Nanobody design against a Vibrio HemN C-terminal domain-containing protein

The starting design is a 124-residue nanobody modelled against a HemN C-terminal domain-containing protein from Vibrio, possibly just one domain of it.

Target sequence: MQSNLCLQLHSSLHMDSLTLLRYLTLQPMGICHFAEIQSSITDYLSHPIDKVLNTLQSSDCIHLKENRIALTDFGLDFVEMNNYT

Starting nanobody: QVQLQESGGGLVQTGGSLRLSCKASGRTSGIRMMAWSRQAPGKQREFVASILIESGSKYYSGSVKGRFTVSRDNAKETVYLQMNDLKPEDSAVYYCAAIVRESIGGGTKRTKYWGRGTQVTVSS

Numbering runs sequentially along each chain, not by an antibody scheme. The nanobody sits mainly on the target's helical stretch from D73 to N82. Its CDR3 arginines, R101 and R110, pair with target D73 and D77, while its M33, A35, A97 and I99 gather around target M81. CDR2 meets target F74 and F78, and the framework reaches target Y84.

All structures and outcomes here are computed predictions about the interface, not measurements. Each step changes one nanobody residue in the reference, the best design so far.

1. What does A97->W, at the base of CDR3, do? Result: Predicted affinity decreases sharply. The small alanine lies against target M81, and with tryptophan no reliable binding arrangement emerges. The large ring probably has no room there. The change is dropped.

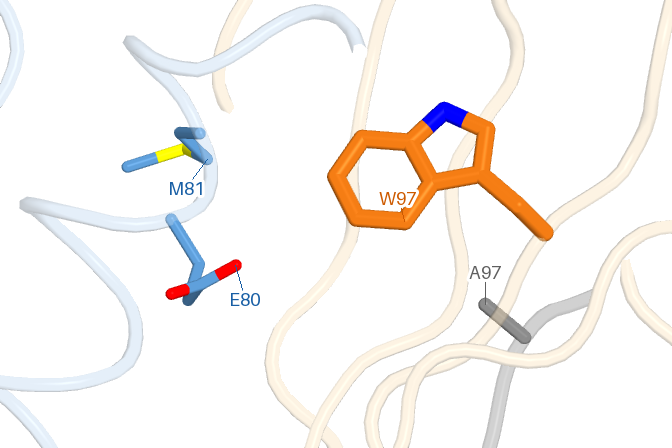
A97->W near target E80 and M81, with the old side chain gray, the new one orange and target residues blue. Here and below, any dashes link polar atoms that lie close in one sampled model; the description keeps to bonds found in a majority of the models.

2. How does R32->L in CDR1 fare? Result: Predicted binding is much weaker, and the change is rejected. Arginine only grazes target D77, yet the leucine variant cannot be placed with confidence. So light a contact explains little, though positive charge may matter near this acidic patch.

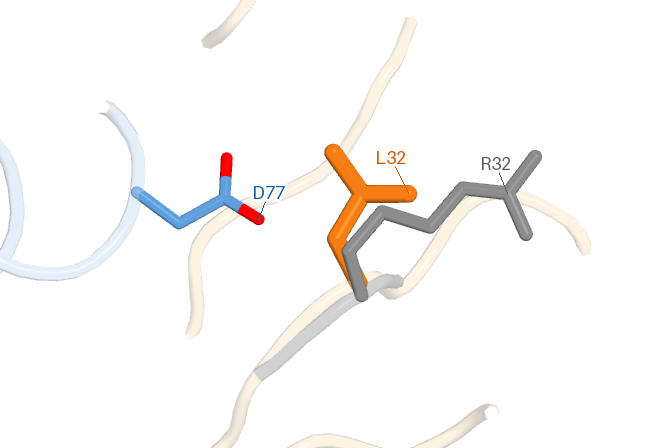
R32->L near target D77, with the variant laid onto the earlier design's pose.

3. What follows from L52->S in CDR2? Result: The modelled interface improves. Serine still touches target F74, as leucine does, while binder S57 gains contact with target D60 and binder Y59 with target S17. A smaller side chain may let CDR2 settle closer. This design becomes the reference.

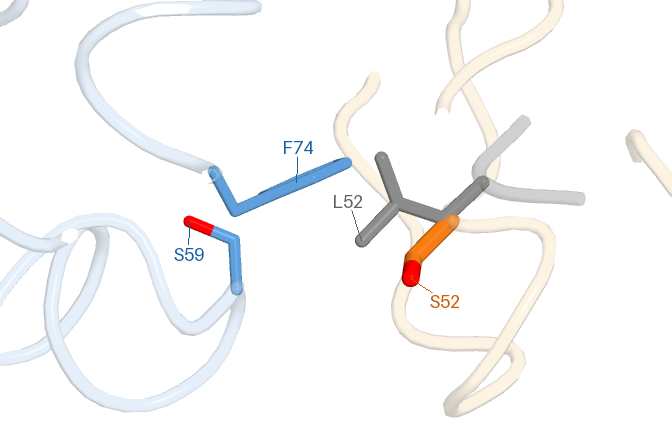
L52->S beside target S59 and F74.

4. What is the effect of R110->H in CDR3? Result: Predicted affinity decreases. Arginine forms salt bridges with target D73 and D77, hydrogen-bonds to the D73 backbone and rests against L76 and E80. Histidine, shorter and mostly uncharged, keeps only E80. Binder R32 picks up a salt bridge to target D77, apparently too little to compensate, and the reference stands.

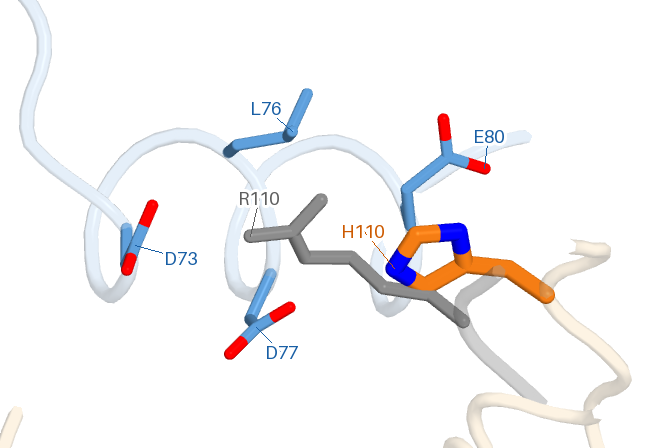
R110->H with target D73, L76, D77 and E80.

5. Does K58->T in CDR2 make a difference? Result: Predicted binding is about the same. Lysine and threonine both merely brush target S59, so little is gained or lost. The reference keeps lysine.

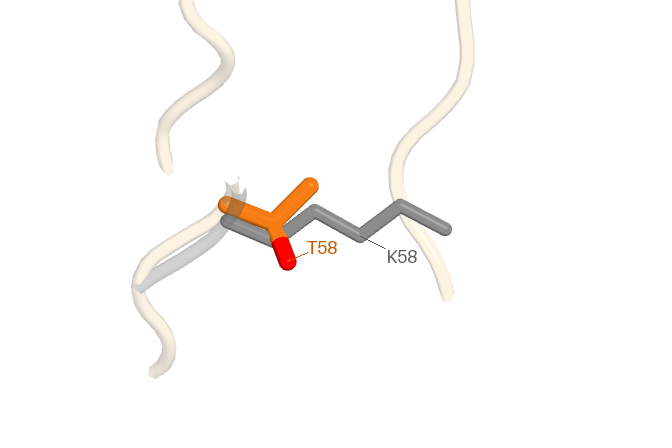
K58->T, with no target residue close enough to draw.

6. What happens with Y59->F in CDR2? Result: The modelled interface holds about level. Tyrosine hydrogen-bonds to target S17 and the L13 backbone, and lies against target H14, S17, T55, S59 and F78. Phenylalanine lacks the hydroxyl and keeps only S59 and F78. New contacts, including a backbone hydrogen bond between binder F47 and target Y84, may offset the losses. Tyrosine stays.

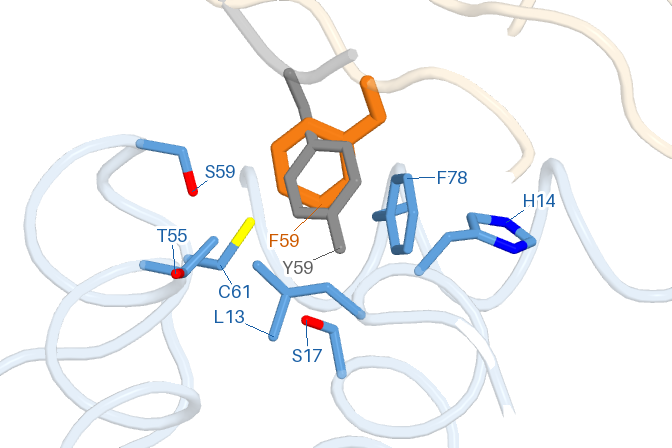
Y59->F among target L13, H14, S17, T55, S59 and F78.

7. How does the design respond to M34->R in CDR1? Result: Predicted affinity increases, making this the new reference. Neither side chain has a lasting contact with the target, so contacts do not explain the gain. An indirect effect on loop shape or overall charge is possible.

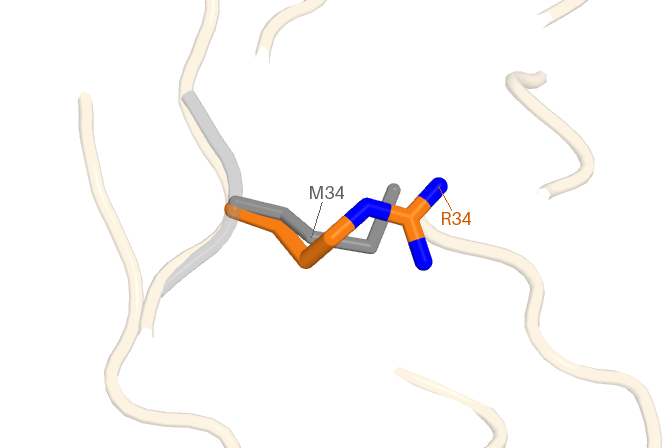
M34->R, with no target residue near enough to show.

8. What does Y59->I bring? Result: Predicted affinity is essentially unchanged. Isoleucine gives up tyrosine's hydrogen bonds but finds hydrophobic company in target F74 and F78, and still touches target S59. Binder R45 and F47 also gain contacts with target Y84, which may balance the exchange. The change is not kept.

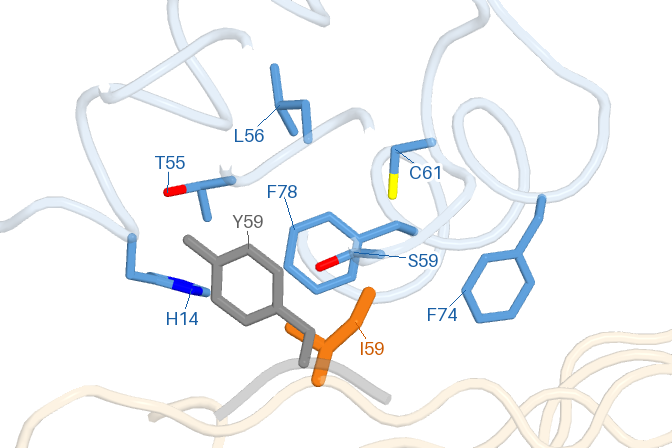
Y59->I among target H14, T55, S59, F74 and F78.

9. What comes of I99->N in CDR3? Result: The modelled interface deteriorates greatly. Isoleucine fits against target D77, E80 and M81, whereas polar asparagine loses D77. Binder R110 also loses its salt bridge and hydrogen bond to target D73. Isoleucine, which is retained, seems both to cover the helix and to support the neighboring charge pairs.

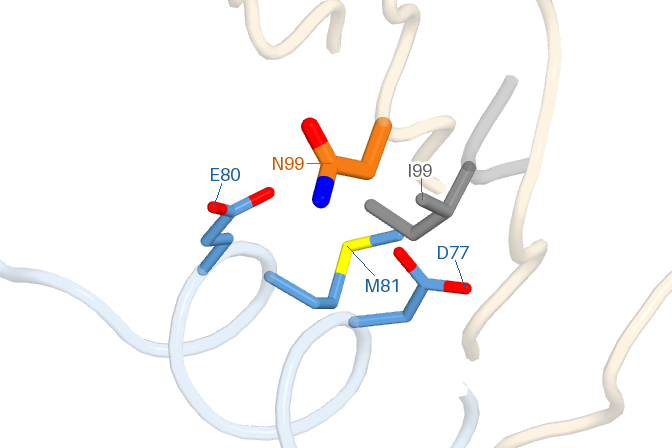
I99->N against target D77, E80 and M81.

10. Does E54->D in CDR2 matter? Result: Predicted binding barely moves. The change shortens the side chain while preserving its charge, and neither residue touches the target consistently. The reference is unaltered.

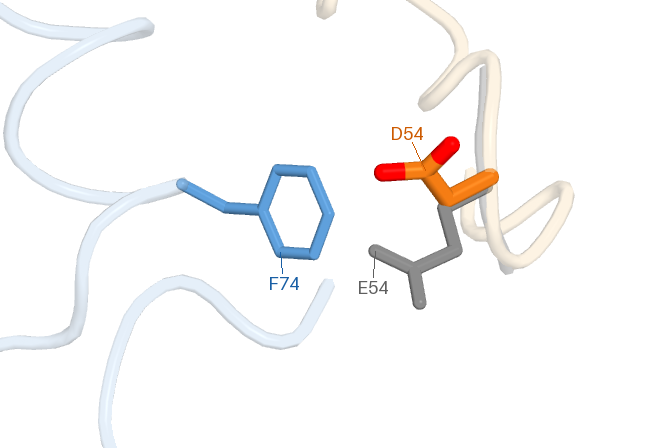
E54->D near target F74.

11. How does S52->I compare with the reference? Result: Predicted binding is weaker. Isoleucine also touches target F74, but binder M33 loses that residue, and binder Y59 loses its hydrogen bond to the target L13 backbone. Together with step 3, this suggests that bulk here disturbs the neighbors. Serine stays.

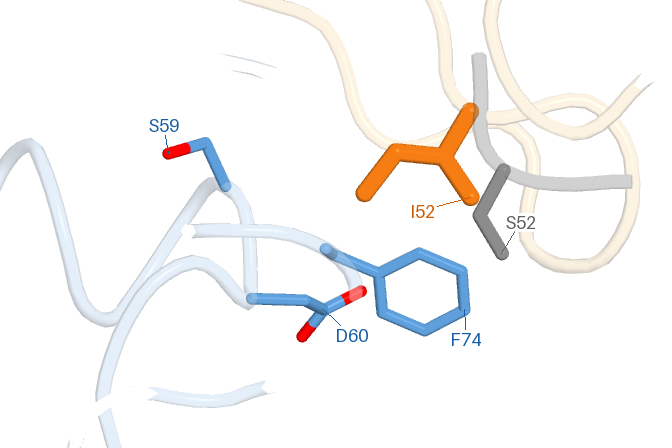
S52->I beside target S59, D60 and F74.

12. Where does S55->E in CDR2 lead? Result: Predicted affinity decreases. Both residues make only glancing contact with target D60, but glutamate brings a negative charge near that aspartate. Repulsion is a plausible cause, and the change is discarded.

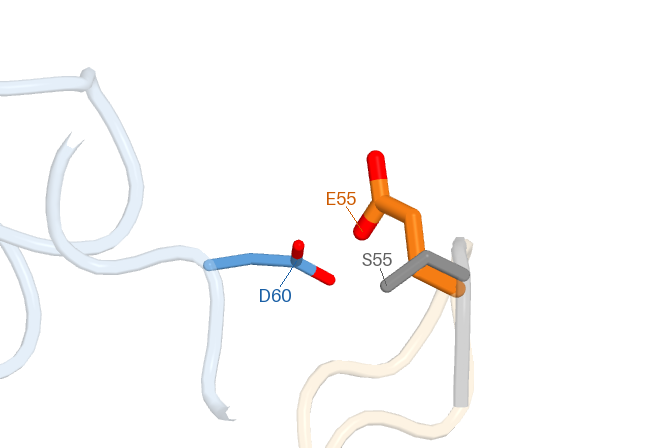
S55->E near target D60.

13. What about I99->E? Result: Predicted binding is far weaker. In place of isoleucine's fit against target D77, E80 and M81, no dependable pose is found. A carboxylate likely suits neither the flanking acids nor the hydrophobic methionine. Isoleucine remains.

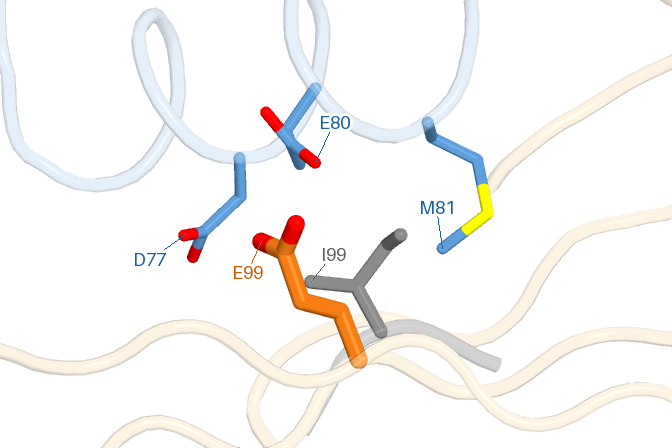
I99->E with target D77, E80 and M81.

14. What does K58->T do now that the reference carries R34? Result: The modelled interface improves, and threonine is carried forward. Either residue still only skims target S59, so contacts offer no explanation. The contrast with step 5 could reflect the new background or variability in the predictions.

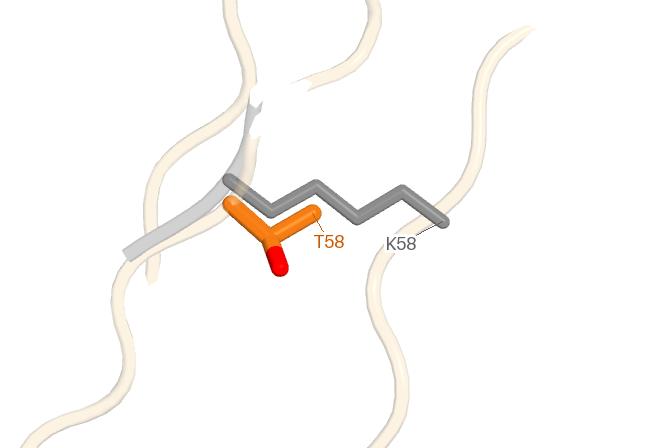
K58->T, with no target residue within drawing range.

15. What is the outcome of R110->G? Result: Predicted affinity falls steeply. Removing the side chain erases the salt bridges to target D73 and D77, leaving a faint touch on target E80. Binder R32 again pairs with target D77, but CDR2 loses hydrogen bonds to target D60 and L13. Arginine, which stays, appears to steady the whole pose.

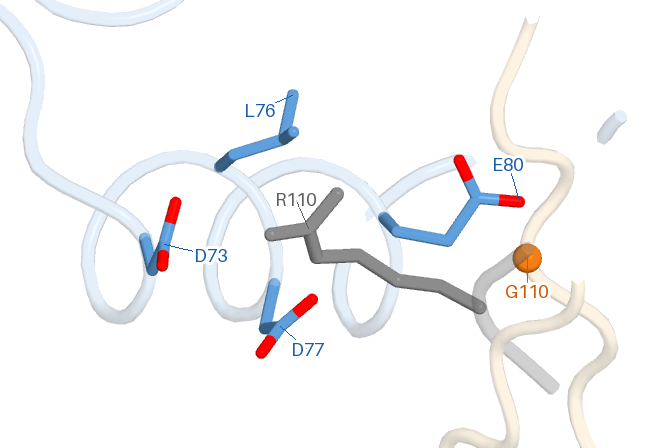
R110->G with target D73, L76, D77 and E80.

16. How does Y59->F fare with R34 and T58 in the binder? Result: The modelled interface deteriorates. The ring keeps tyrosine's packing but cannot hydrogen-bond to target L13 or S17, and binder S55 and S57 lose their hydrogen bonds to target D60. Unlike in steps 6 and 8, no new contacts appear, which may explain the difference. Tyrosine is kept.

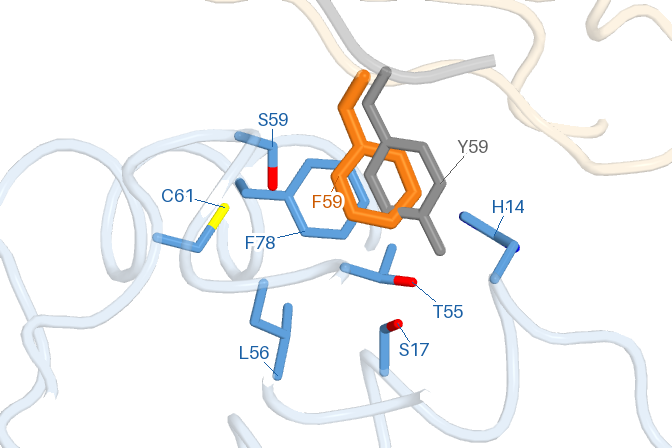
Y59->F among target H14, S17, T55, S59 and F78.

17. What does M33->L in CDR1 do? Result: Predicted binding is stronger, and this becomes the reference. Both residues nestle against target F74, D77, F78 and M81. With the partners unchanged, the branched, less flexible leucine may simply fit this largely hydrophobic surface better.

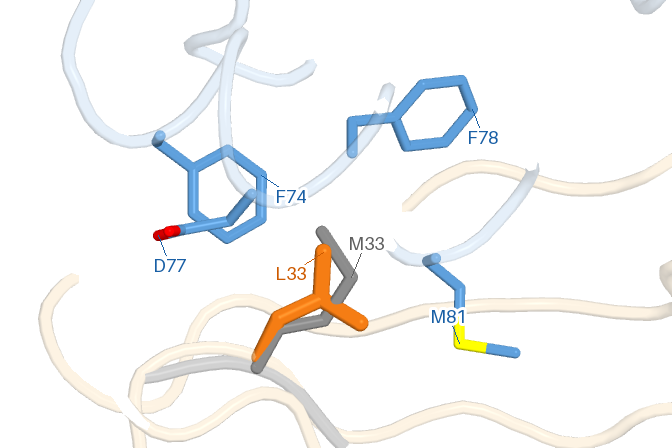
M33->L against target F74, D77, F78 and M81.

18. What is the effect of S55->T? Result: Predicted affinity stays much the same. In this reference, serine hydrogen-bonds to target D60, and threonine's hydroxyl can do likewise. The extra methyl adds no evident benefit, so serine remains.

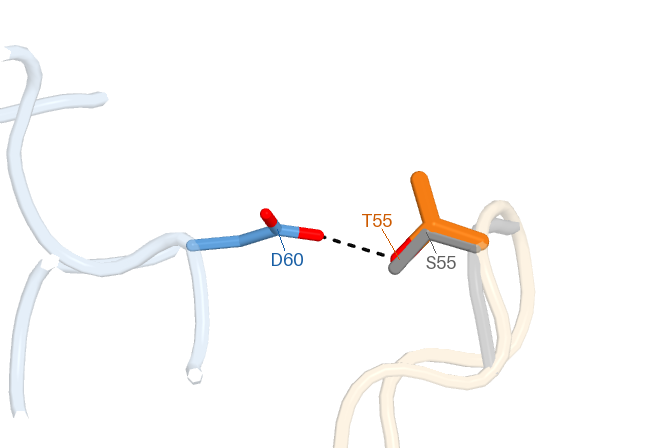
S55->T beside target D60.

The best design is the one from step 17, carrying M33->L/M34->R/L52->S/K58->T. Its modelled interface is confidently placed and greatly improved over the start.

Final nanobody: QVQLQESGGGLVQTGGSLRLSCKASGRTSGIRLRAWSRQAPGKQREFVASISIESGSTYYSGSVKGRFTVSRDNAKETVYLQMNDLKPEDSAVYYCAAIVRESIGGGTKRTKYWGRGTQVTVSS

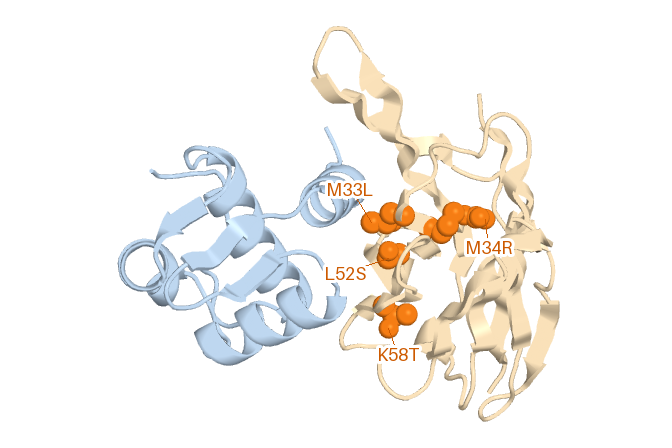
The final complex, with the target pale blue, the binder pale orange and side chains that differ from the start as orange spheres.

The predictions favor a binder that covers the target's hydrophobic F74, F78 and M81 while pairing with the acids beside them. On the binder, that means leucine at 33, isoleucine at 99 and a small residue at 97, with R110 reaching target D73 and D77. In the final model, binder R101 also pairs with target D77, and binder K112 hydrogen-bonds to the backbone of target E80, M81 and N83, though neither position is varied.

In CDR2, the predictions favor a small serine at 52, serine or threonine at 55 facing target D60, and tyrosine at 59, whose hydrogen bonds to target L13 and S17 seem to matter in some backgrounds only. Binder R32, R34 and T58 are also preferred, for reasons the contacts leave unclear. The models argue against bulk at binder positions 52 and 97, polar or acidic residues at 99, glutamate at 55, and giving up the long, positive side chain at 110.